Engineer: The target is the ribosomal processing cysteine protease Prp from Tumebacillus.

Target sequence: MIRSIIWRDKQGRVGRFSVQGHADAAEYGQDIVCAAVSMLVINTVNSAEQLLGVILATDDTTAPGDVKCSIPVLADQTADDKLQLLLEAMVLGLNSVREEYPDFVKVNMKNL

Starting binder sequence: GNEENFKAFAEFIKSAGLSQKEAKKLVFLMFVIIAGIVAFAKKYKKQRDFMITAIENALRMVEIVQSLMPDPNDPEVVKEKEKYKKILEELKAQ

Folding the sequences together gives this model.
Amino acid sequence: MIRSIIWRDKQGRVGRFSVQGHADAAEYGQDIVCAAVSMLVINTVNSAEQLLGVILATDDTTAPGDVKCSIPVLADQTADDKLQLLLEAMVLGLNSVREEYPDFVKVNMKNL
Amino acid sequence: GNEENFKAFAEFIKSAGLSQKEAKKLVFLMFVIIAGIVAFAKKYKKQRDFMITAIENALRMVEIVQSLMPDPNDPEVVKEKEKYKKILEELKAQ
């Protein structure tokens, strides 16, 4: 079971996210889900670094895609809007994976 | 940074030892994700250049899976990858 949690503030901004549970994947079909979720996380982290110079994740896990990130509020509003749109694209992708593999992925929204 | 994350993804795919069928399921799920990013690039024109970079990174990860699958020249994978490369070029031209 891949467990994704998205924390949003009062304005709906993503302020934190976590993706965990790659180590719990014991079934054959879960490698596909783990890879898809890893792709989403890596795409988000790499795009934020490449375009904005923003470091989102500390890689303290044993599996790709397992991550806990705090999202900065950028002083440049244009850059902050770009970062938030990137995070919304990641959330859309996580929900798409959940729709295809609902038994293997959870996506939960929480308040900061 | 960035290159480390792509290397880690490649090592994960390699260690998973996916069959052709499994690798194709993964690649086509990745194409569904890319289609969603494309939709954002079309809807949010102010952020289009940023979404183009996200599409490029996602396509690079498709190519990683493709290179590690038993038959990298699978005609369905090649055709769909070329479709999204063309869409990416069209977005860049706008």
């Amino acid at each position: 079971m891949i467990r994704s949690i998205i924390w949003r503030d009062k304005q709906g901004r993503v302020g934190r996210f976590s993706v965990q549970g790659h180590a719990d994947a014991a079934e054959y079909g879960q490698d596909i889900v783990c890879a898809a979720v890893s792709m989403l996380v890596i795409n988000t982290v790499n795009s934020a670094e490449q375009l904005l110079g923003v470091i989102l994740a500390t890689d303290d896990t044993t599996a790709p895609g397992d991550v806990k990130c705090s999202i900065p509020v950028l002083a440049d509003q244009t850059a902050d809007d770009k970062l938030q749109l990137l995070l919304e694209a990641m959330v859309l992708g996580l929900n798409s994976v959940r729709e295809e593999y609902p038994d293997f992925v959870k996506v939960n929204m929480k308040n900061l | 940074g960035n290159e480390e994350n792509f290397k880690a993804f490649a090592e994960f795919i390699k260690s998973a030892g996916l069959s052709q069928k499994e690798a194709k399921k993964l690649v086509f799920l990745m194409f569904v994700i890319i289609a969603g990013i494309v939709a954002f690039a079309k809807k949010y024109k102010k952020q289009r250049d940023f979404m183009i970079t996200a599409i490029e990174n996602a396509l690079r990860m498709v190519e990683i899976v493709q290179s590690l699958m038993p038959d990298p020249n699978d005609p369905e994978v090649v055709k769909e990858k070329e479709k999204y490369k063309k869409i990416l070029e069209e977005l860049k031209a706008q």

Analyst: All structures and binding outcomes here are computed predictions, not measurements.

Engineer: The binder's Gly36 only grazes target Leu92. Is the binder predicted to bind better with Gly36→Phe?

Analyst: No, it is predicted to bind worse, and no reliable bound arrangement emerges. There may be too little room for a ring where glycine sits.

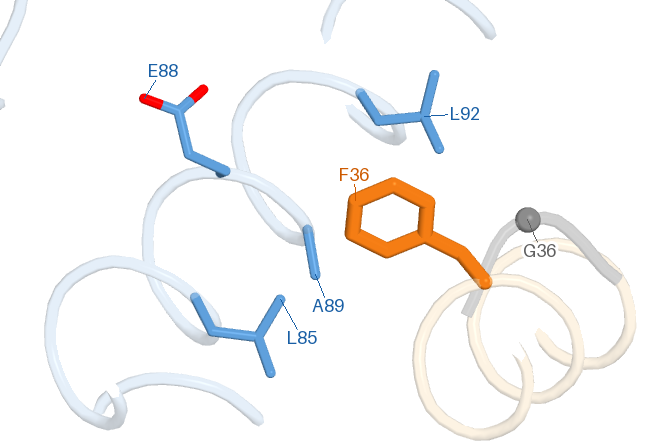
Gly36→Phe near target Leu85, Glu88, Ala89 and Leu92, with the old residue gray, the new one orange and the target's residues blue. These views use one predicted model apiece and draw its polar contacts as dashes; a bond that most other predictions lack is treated as absent in the text.

Engineer: Does Asn5→Ala/Phe12→Leu/Met51→Leu/Thr53→Val gain or lose predicted affinity? Binder Asn5 hydrogen-bonds to target Asn46, Phe12 meets target Cys34 and Ala35, and Met51 and Thr53 touch target Leu85 and Leu51, respectively.

Analyst: It loses a great deal of predicted affinity. Removing a hydrogen-bonding amide and an aromatic ring could both contribute.

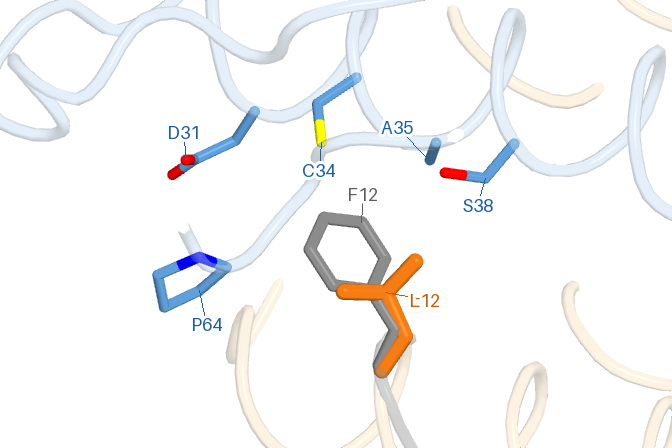
Phe12→Leu beside target Cys34, Ala35 and Ser38.

Engineer: Phe50, on the binder's third helix, nestles among target Leu51, Leu52, Lys82 and Leu86. Is Phe50→Lys expected to keep, gain or lose binding?

Analyst: It is expected to lose binding heavily. Lysine probably fares badly because it brings a charge among leucines and beside another lysine.

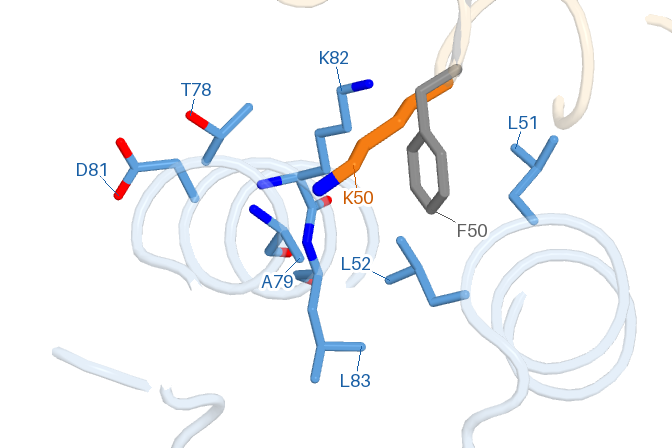
Phe50→Lys overlaid on the baseline pose, near target Leu51, Leu52 and Lys82.

Engineer: Is modelled binding better with Leu26→Arg/Leu29→Phe/Gln47→Arg/Met51→Gln? The binder's two leucines cover a patch including target Ile32, Ala36 and Val97, while Gln47 and Met51 meet target Leu85.

Analyst: No, the prediction is far worse. Added charge and polarity may suit these greasy surfaces poorly, though no single mutation can be blamed.

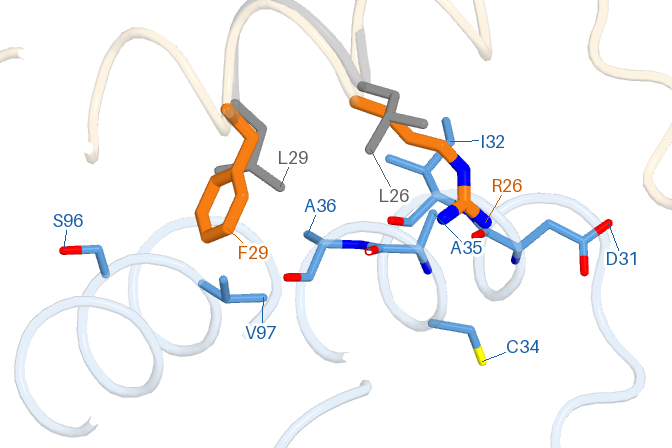
Leu29→Phe and Leu26→Arg overlaid on the baseline pose, near target Ile32, Ala36 and Val97.

Engineer: Does computed affinity rise or fall with Phe12→Tyr/Asp49→Glu/Phe50→Trp/Asn57→Tyr? The binder's phenylalanines occupy their nonpolar patches, Asp49 has no lasting contact, and Asn57 hydrogen-bonds to target Ser47 and Gln50.

Analyst: Predicted affinity falls sharply. Enlarging two already packed rings might crowd the interface.

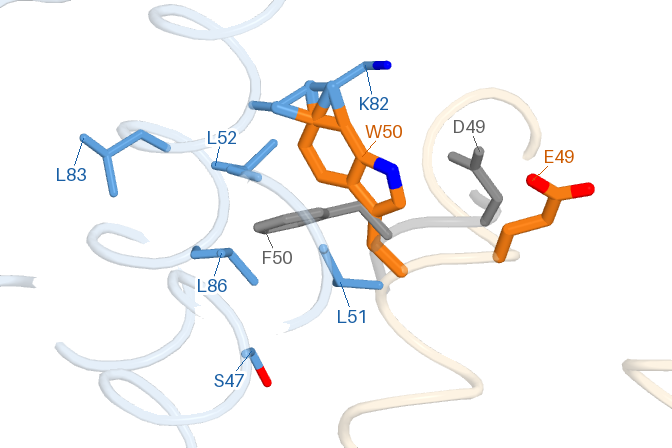
Phe50→Trp and Asp49→Glu near target Leu51, Leu52, Lys82 and Leu86.

Engineer: Is Glu22→Met/Ile37→Asn/Asn57→Ser/Met61→Ile expected to keep binding? Besides Asn57's hydrogen bonds, this involves binder Glu22 against target Tyr28 and Ile32, Ile37 skimming target Asn43, and Met61 against target Met39, Ile42 and Asn43.

Analyst: A large loss is expected. Serine may be too short for those bonds, and branched isoleucine may lack methionine's reach.

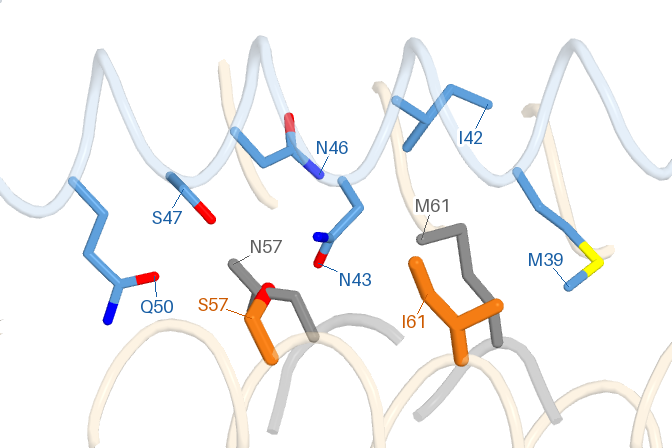
Met61→Ile and Asn57→Ser near target Met39, Asn43, Ser47 and Gln50.

Engineer: Binder Ala58 lightly touches target Met39 and Asn43. Does Ala58→Val improve predicted binding?

Analyst: No, modelled binding is much worse, with no dependable placement on the target. Valine's two extra methyl groups probably don't fit.

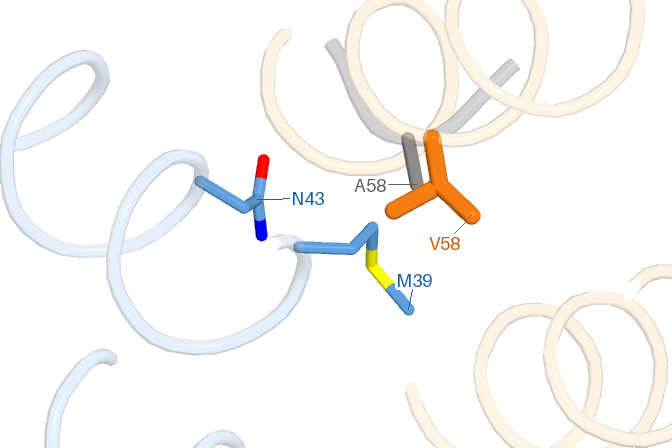
Ala58→Val beside target Met39 and Asn43.

Engineer: Does Ile37→Met gain or lose computed affinity? That isoleucine, on the binder's second helix, only just reaches target Asn43.

Analyst: It gains predicted affinity and becomes the baseline. Methionine also merely brushes target Asn43, but the backbone of binder Ala54 now hydrogen-bonds to that residue. A flexible, unbranched side chain may let the helices settle more favorably.

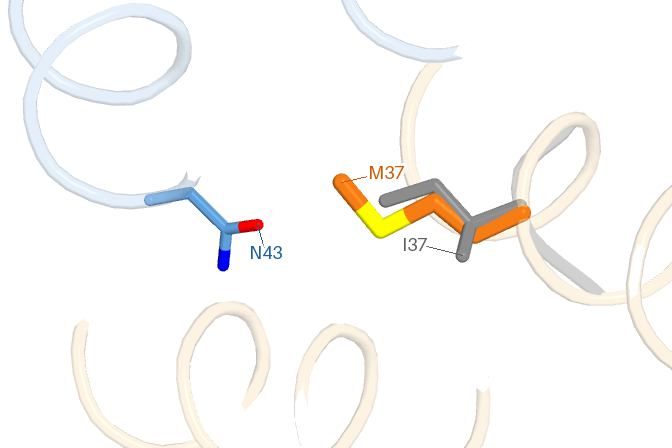
Ile37→Met beside target Asn43.

Engineer: Binder Val32 grazes target Ser96. Is Val32→Thr expected to keep, gain or lose binding?

Analyst: It is predicted to lose a lot. Threonine makes no consistent target contact, but so small a change in contacts doesn't explain the drop.

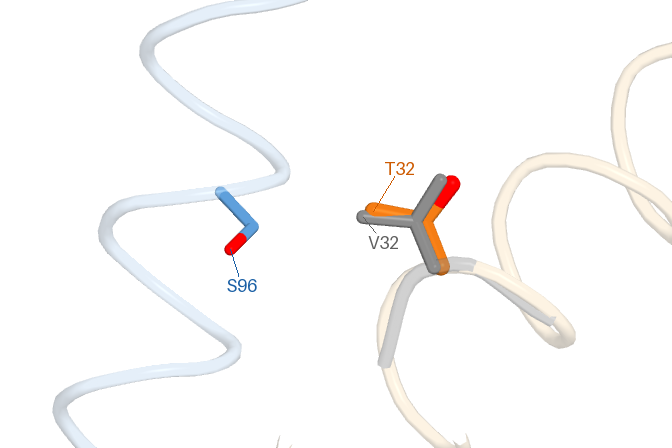
Val32→Thr beside target Ser96.

Engineer: Is Leu29→Lys/Val32→Arg/Ile33→Lys/Phe50→Leu predicted to bind better? Binder Leu29 and Val32 lie by target Val97 and Ser96, Ile33 rests on target Met39 and Leu40, and Phe50 fills the target's leucine cluster.

Analyst: No, it comes out far worse in the prediction. Three new positive charges facing a largely nonpolar surface are a plausible cause, as is losing the ring.

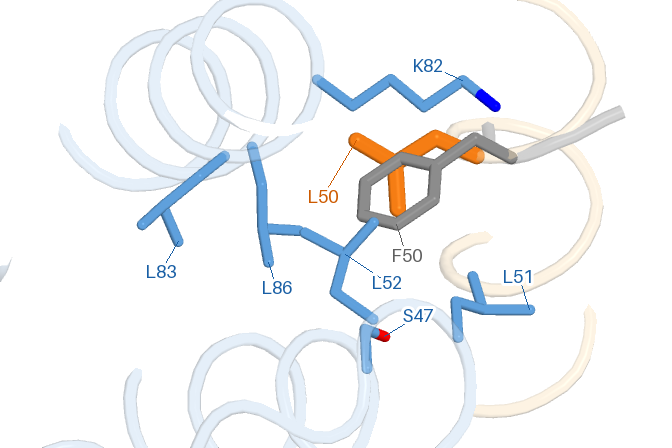
Phe50→Leu overlaid on the baseline pose, near target Leu51, Leu52 and Leu86.

Engineer: Which way does predicted affinity move with Met30→Tyr/Val32→Asn/Met37→Ile/Ala54→Asn? Binder Met30 lies against target Met39, Val32 is by target Ser96, and Met37 and Ala54 meet target Asn43.

Analyst: Computed affinity drops steeply. This undoes the helpful methionine, and larger residues at binder positions 30 and 54 may add crowding.

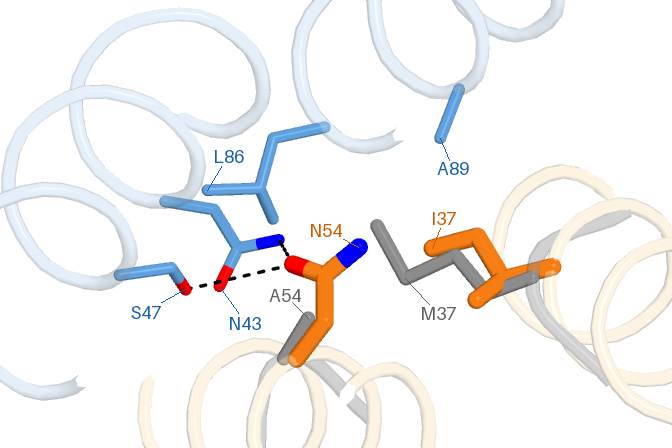
Ala54→Asn and Met37→Ile near target Asn43 and Ser47.

Engineer: Is binding expected to hold with Asn2→Leu/Ala16→Lys/Gly36→Trp/Ala54→Gln? Binder Asn2 and Ala54 hydrogen-bond to target Gln50 and Asn43, respectively, Ala16 touches target Asp31, and Gly36 skims target Leu92.

Analyst: A major loss is predicted. Lysine could pair with the aspartate, but bulk at binder positions 36 and 54 may outweigh any benefit.

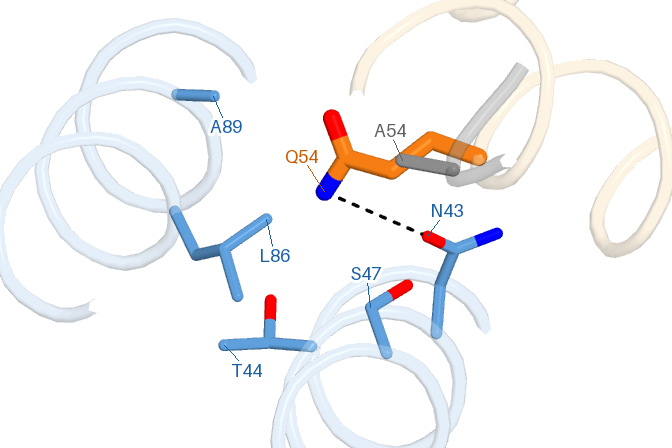
Ala54→Gln near target Asn43, Ser47 and Leu86.

Engineer: Is Asn5→Tyr/Glu22→Leu/Ile33→Lys/Phe50→Lys predicted to be a better binder? In order, the old residues' partners include target Asn46, Ile32, Leu40 and Leu52.

Analyst: No, it is modelled as much worse. Phe50→Lys is already damaging alone, and burying a second lysine probably adds to the cost.

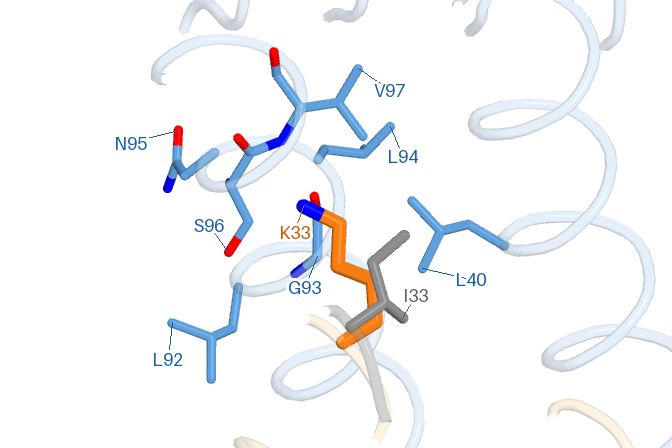
Ile33→Lys overlaid on the baseline pose, near target Leu40, Gly93 and Val97.

Engineer: Does Phe12→Val/Met30→Asp/Phe40→Met/Asn57→Tyr gain or lose modelled affinity? Binder Phe40 spans target Leu85, Glu88, Ala89 and Leu92, while the others meet target Cys34, Ala35, Met39 and Gln50.

Analyst: It loses much of its predicted affinity. Removing two phenylalanines and placing a charge against target Met39 likely weakens hydrophobic packing.

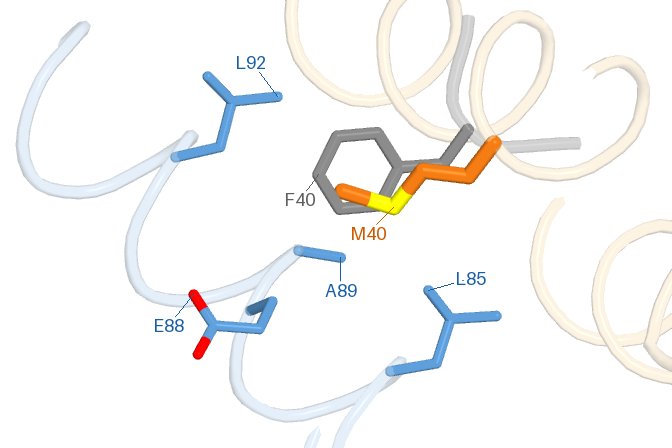
Phe40→Met beside target Leu85, Glu88, Ala89 and Leu92.

Engineer: Binder Leu26 fits against target Ile32, Ala35 and Ala36. Is Leu26→Phe predicted to keep, gain or lose binding?

Analyst: It is expected to lose binding badly, and no convincing complex emerges. Both residues are hydrophobic, so shape and size seem to matter here.

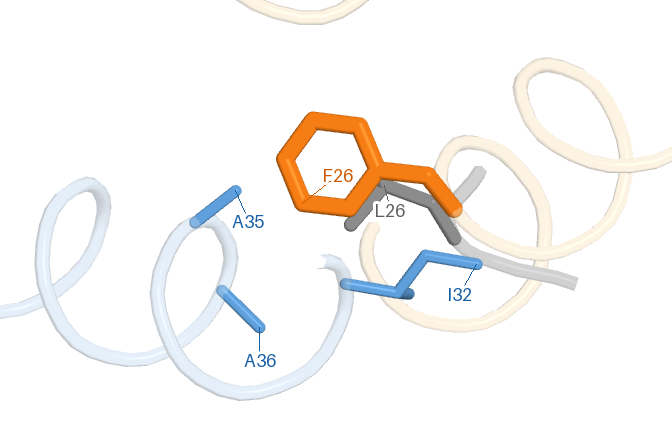
Leu26→Phe beside target Ile32, Ala35 and Ala36.

Engineer: Does computed binding improve with Asn2→Leu/Asn5→Met/Glu22→Asn/Met51→Ile? The binder's asparagines hydrogen-bond to target Gln50 and Asn46, while Glu22 and Met51 touch target Ile32 and Leu85.

Analyst: No, predicted binding is far worse. Leucine and methionine cannot replace the amide hydrogen bonds, which may be part of the reason.

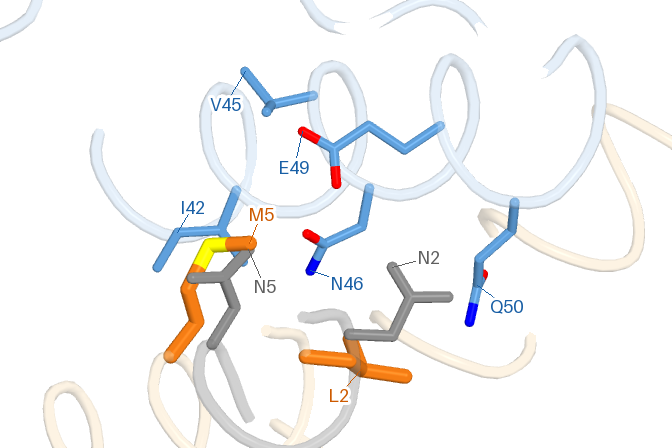
Asn5→Met and Asn2→Leu near target Ile42, Asn46 and Gln50.

Engineer: Is predicted affinity gained or lost with Asn2→Pro/Ala16→Leu/Val32→Thr/Asn57→Tyr? Both binder asparagines hydrogen-bond to target Gln50, Ala16 touches target Asp31, and Val32 grazes target Ser96.

Analyst: The predicted gain is large, and all four mutations join Met37 in the baseline. Binder Pro2 lies against target Asn46, Glu49 and Gln50, with a backbone hydrogen bond to Asn46. Binder Tyr57 trades a hydrogen bond for packing along target Ser47, Gln50 and Leu51. Binder Leu16 and Thr32 keep their predecessors' contacts.

Broader packing may explain it, and proline often suits the start of a helix. Still, no mutation can take the credit: Val32→Thr hurts alone, and Asn57→Tyr also appears in two much poorer variants.

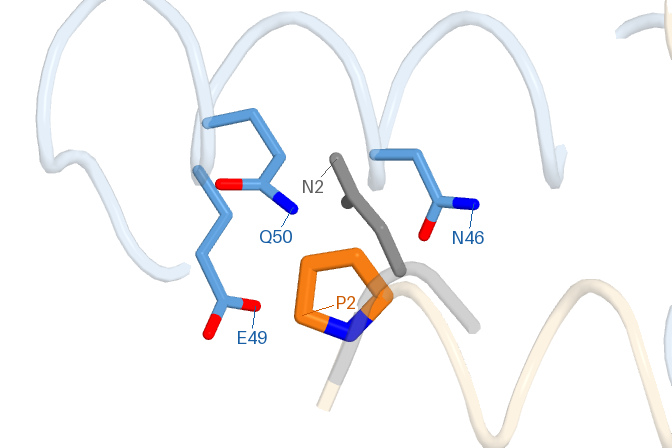
Asn2→Pro beside target Asn46, Glu49 and Gln50.

Engineer: Binder Gly36 still just brushes target Leu92. On this baseline, is Gly36→Phe expected to keep, gain or lose binding?

Analyst: A heavy loss is expected. The ring contacts target Ser96, while binder Tyr57 leaves target Leu51 and picks up target Asn46. That suggests the added bulk shifts how the binder sits.

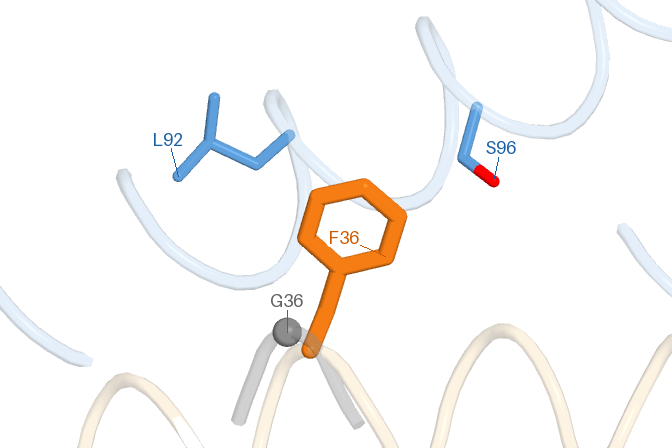
Gly36→Phe near target Leu92 and Ser96.

Engineer: Which design is best overall?

Analyst: The one carrying Asn2→Pro/Ala16→Leu/Val32→Thr/Ile37→Met/Asn57→Tyr. It is predicted to bind far better than the start, with a confidently modelled interface.

Its sequence: GPEENFKAFAEFIKSLGLSQKEAKKLVFLMFTIIAGMVAFAKKYKKQRDFMITAIEYALRMVEIVQSLMPDPNDPEVVKEKEKYKKILEELKAQ

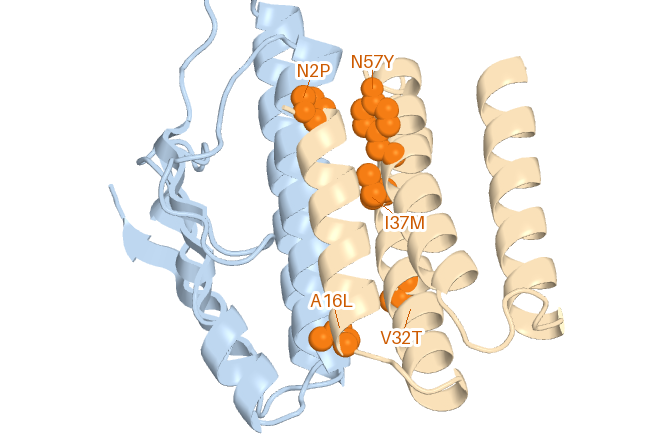
The whole final complex, with the target pale blue, the binder pale orange and side chains that differ from the start as orange spheres.

Engineer: What does this target want from a binder?

Analyst: The predictions favor closely fitted hydrophobic side chains. Single mutations support binder Phe50 in the cluster of target Leu51, Leu52 and Leu86, and binder Leu26 against target Ile32, Ala35 and Ala36. Contacts and combined mutations suggest keeping the binder's aromatic Phe12 and Phe40 and its nonpolar Leu29, Met30, Ile33, Met51 and Met61.

Along the target's polar stretch of Asn43, Asn46 and Gln50, the predictions favor flexible methionine at binder position 37 and hydrogen bonds from binder Asn5 and the Ala54 backbone. The binder's Pro2, Leu16, Thr32 and Tyr57 are supported only as a set.

The predictions argue against charges facing the hydrophobic patches, a ring at binder position 26, and added bulk at binder Gly36, Ala58 and possibly Ala54, where small residues appear to let the two surfaces meet.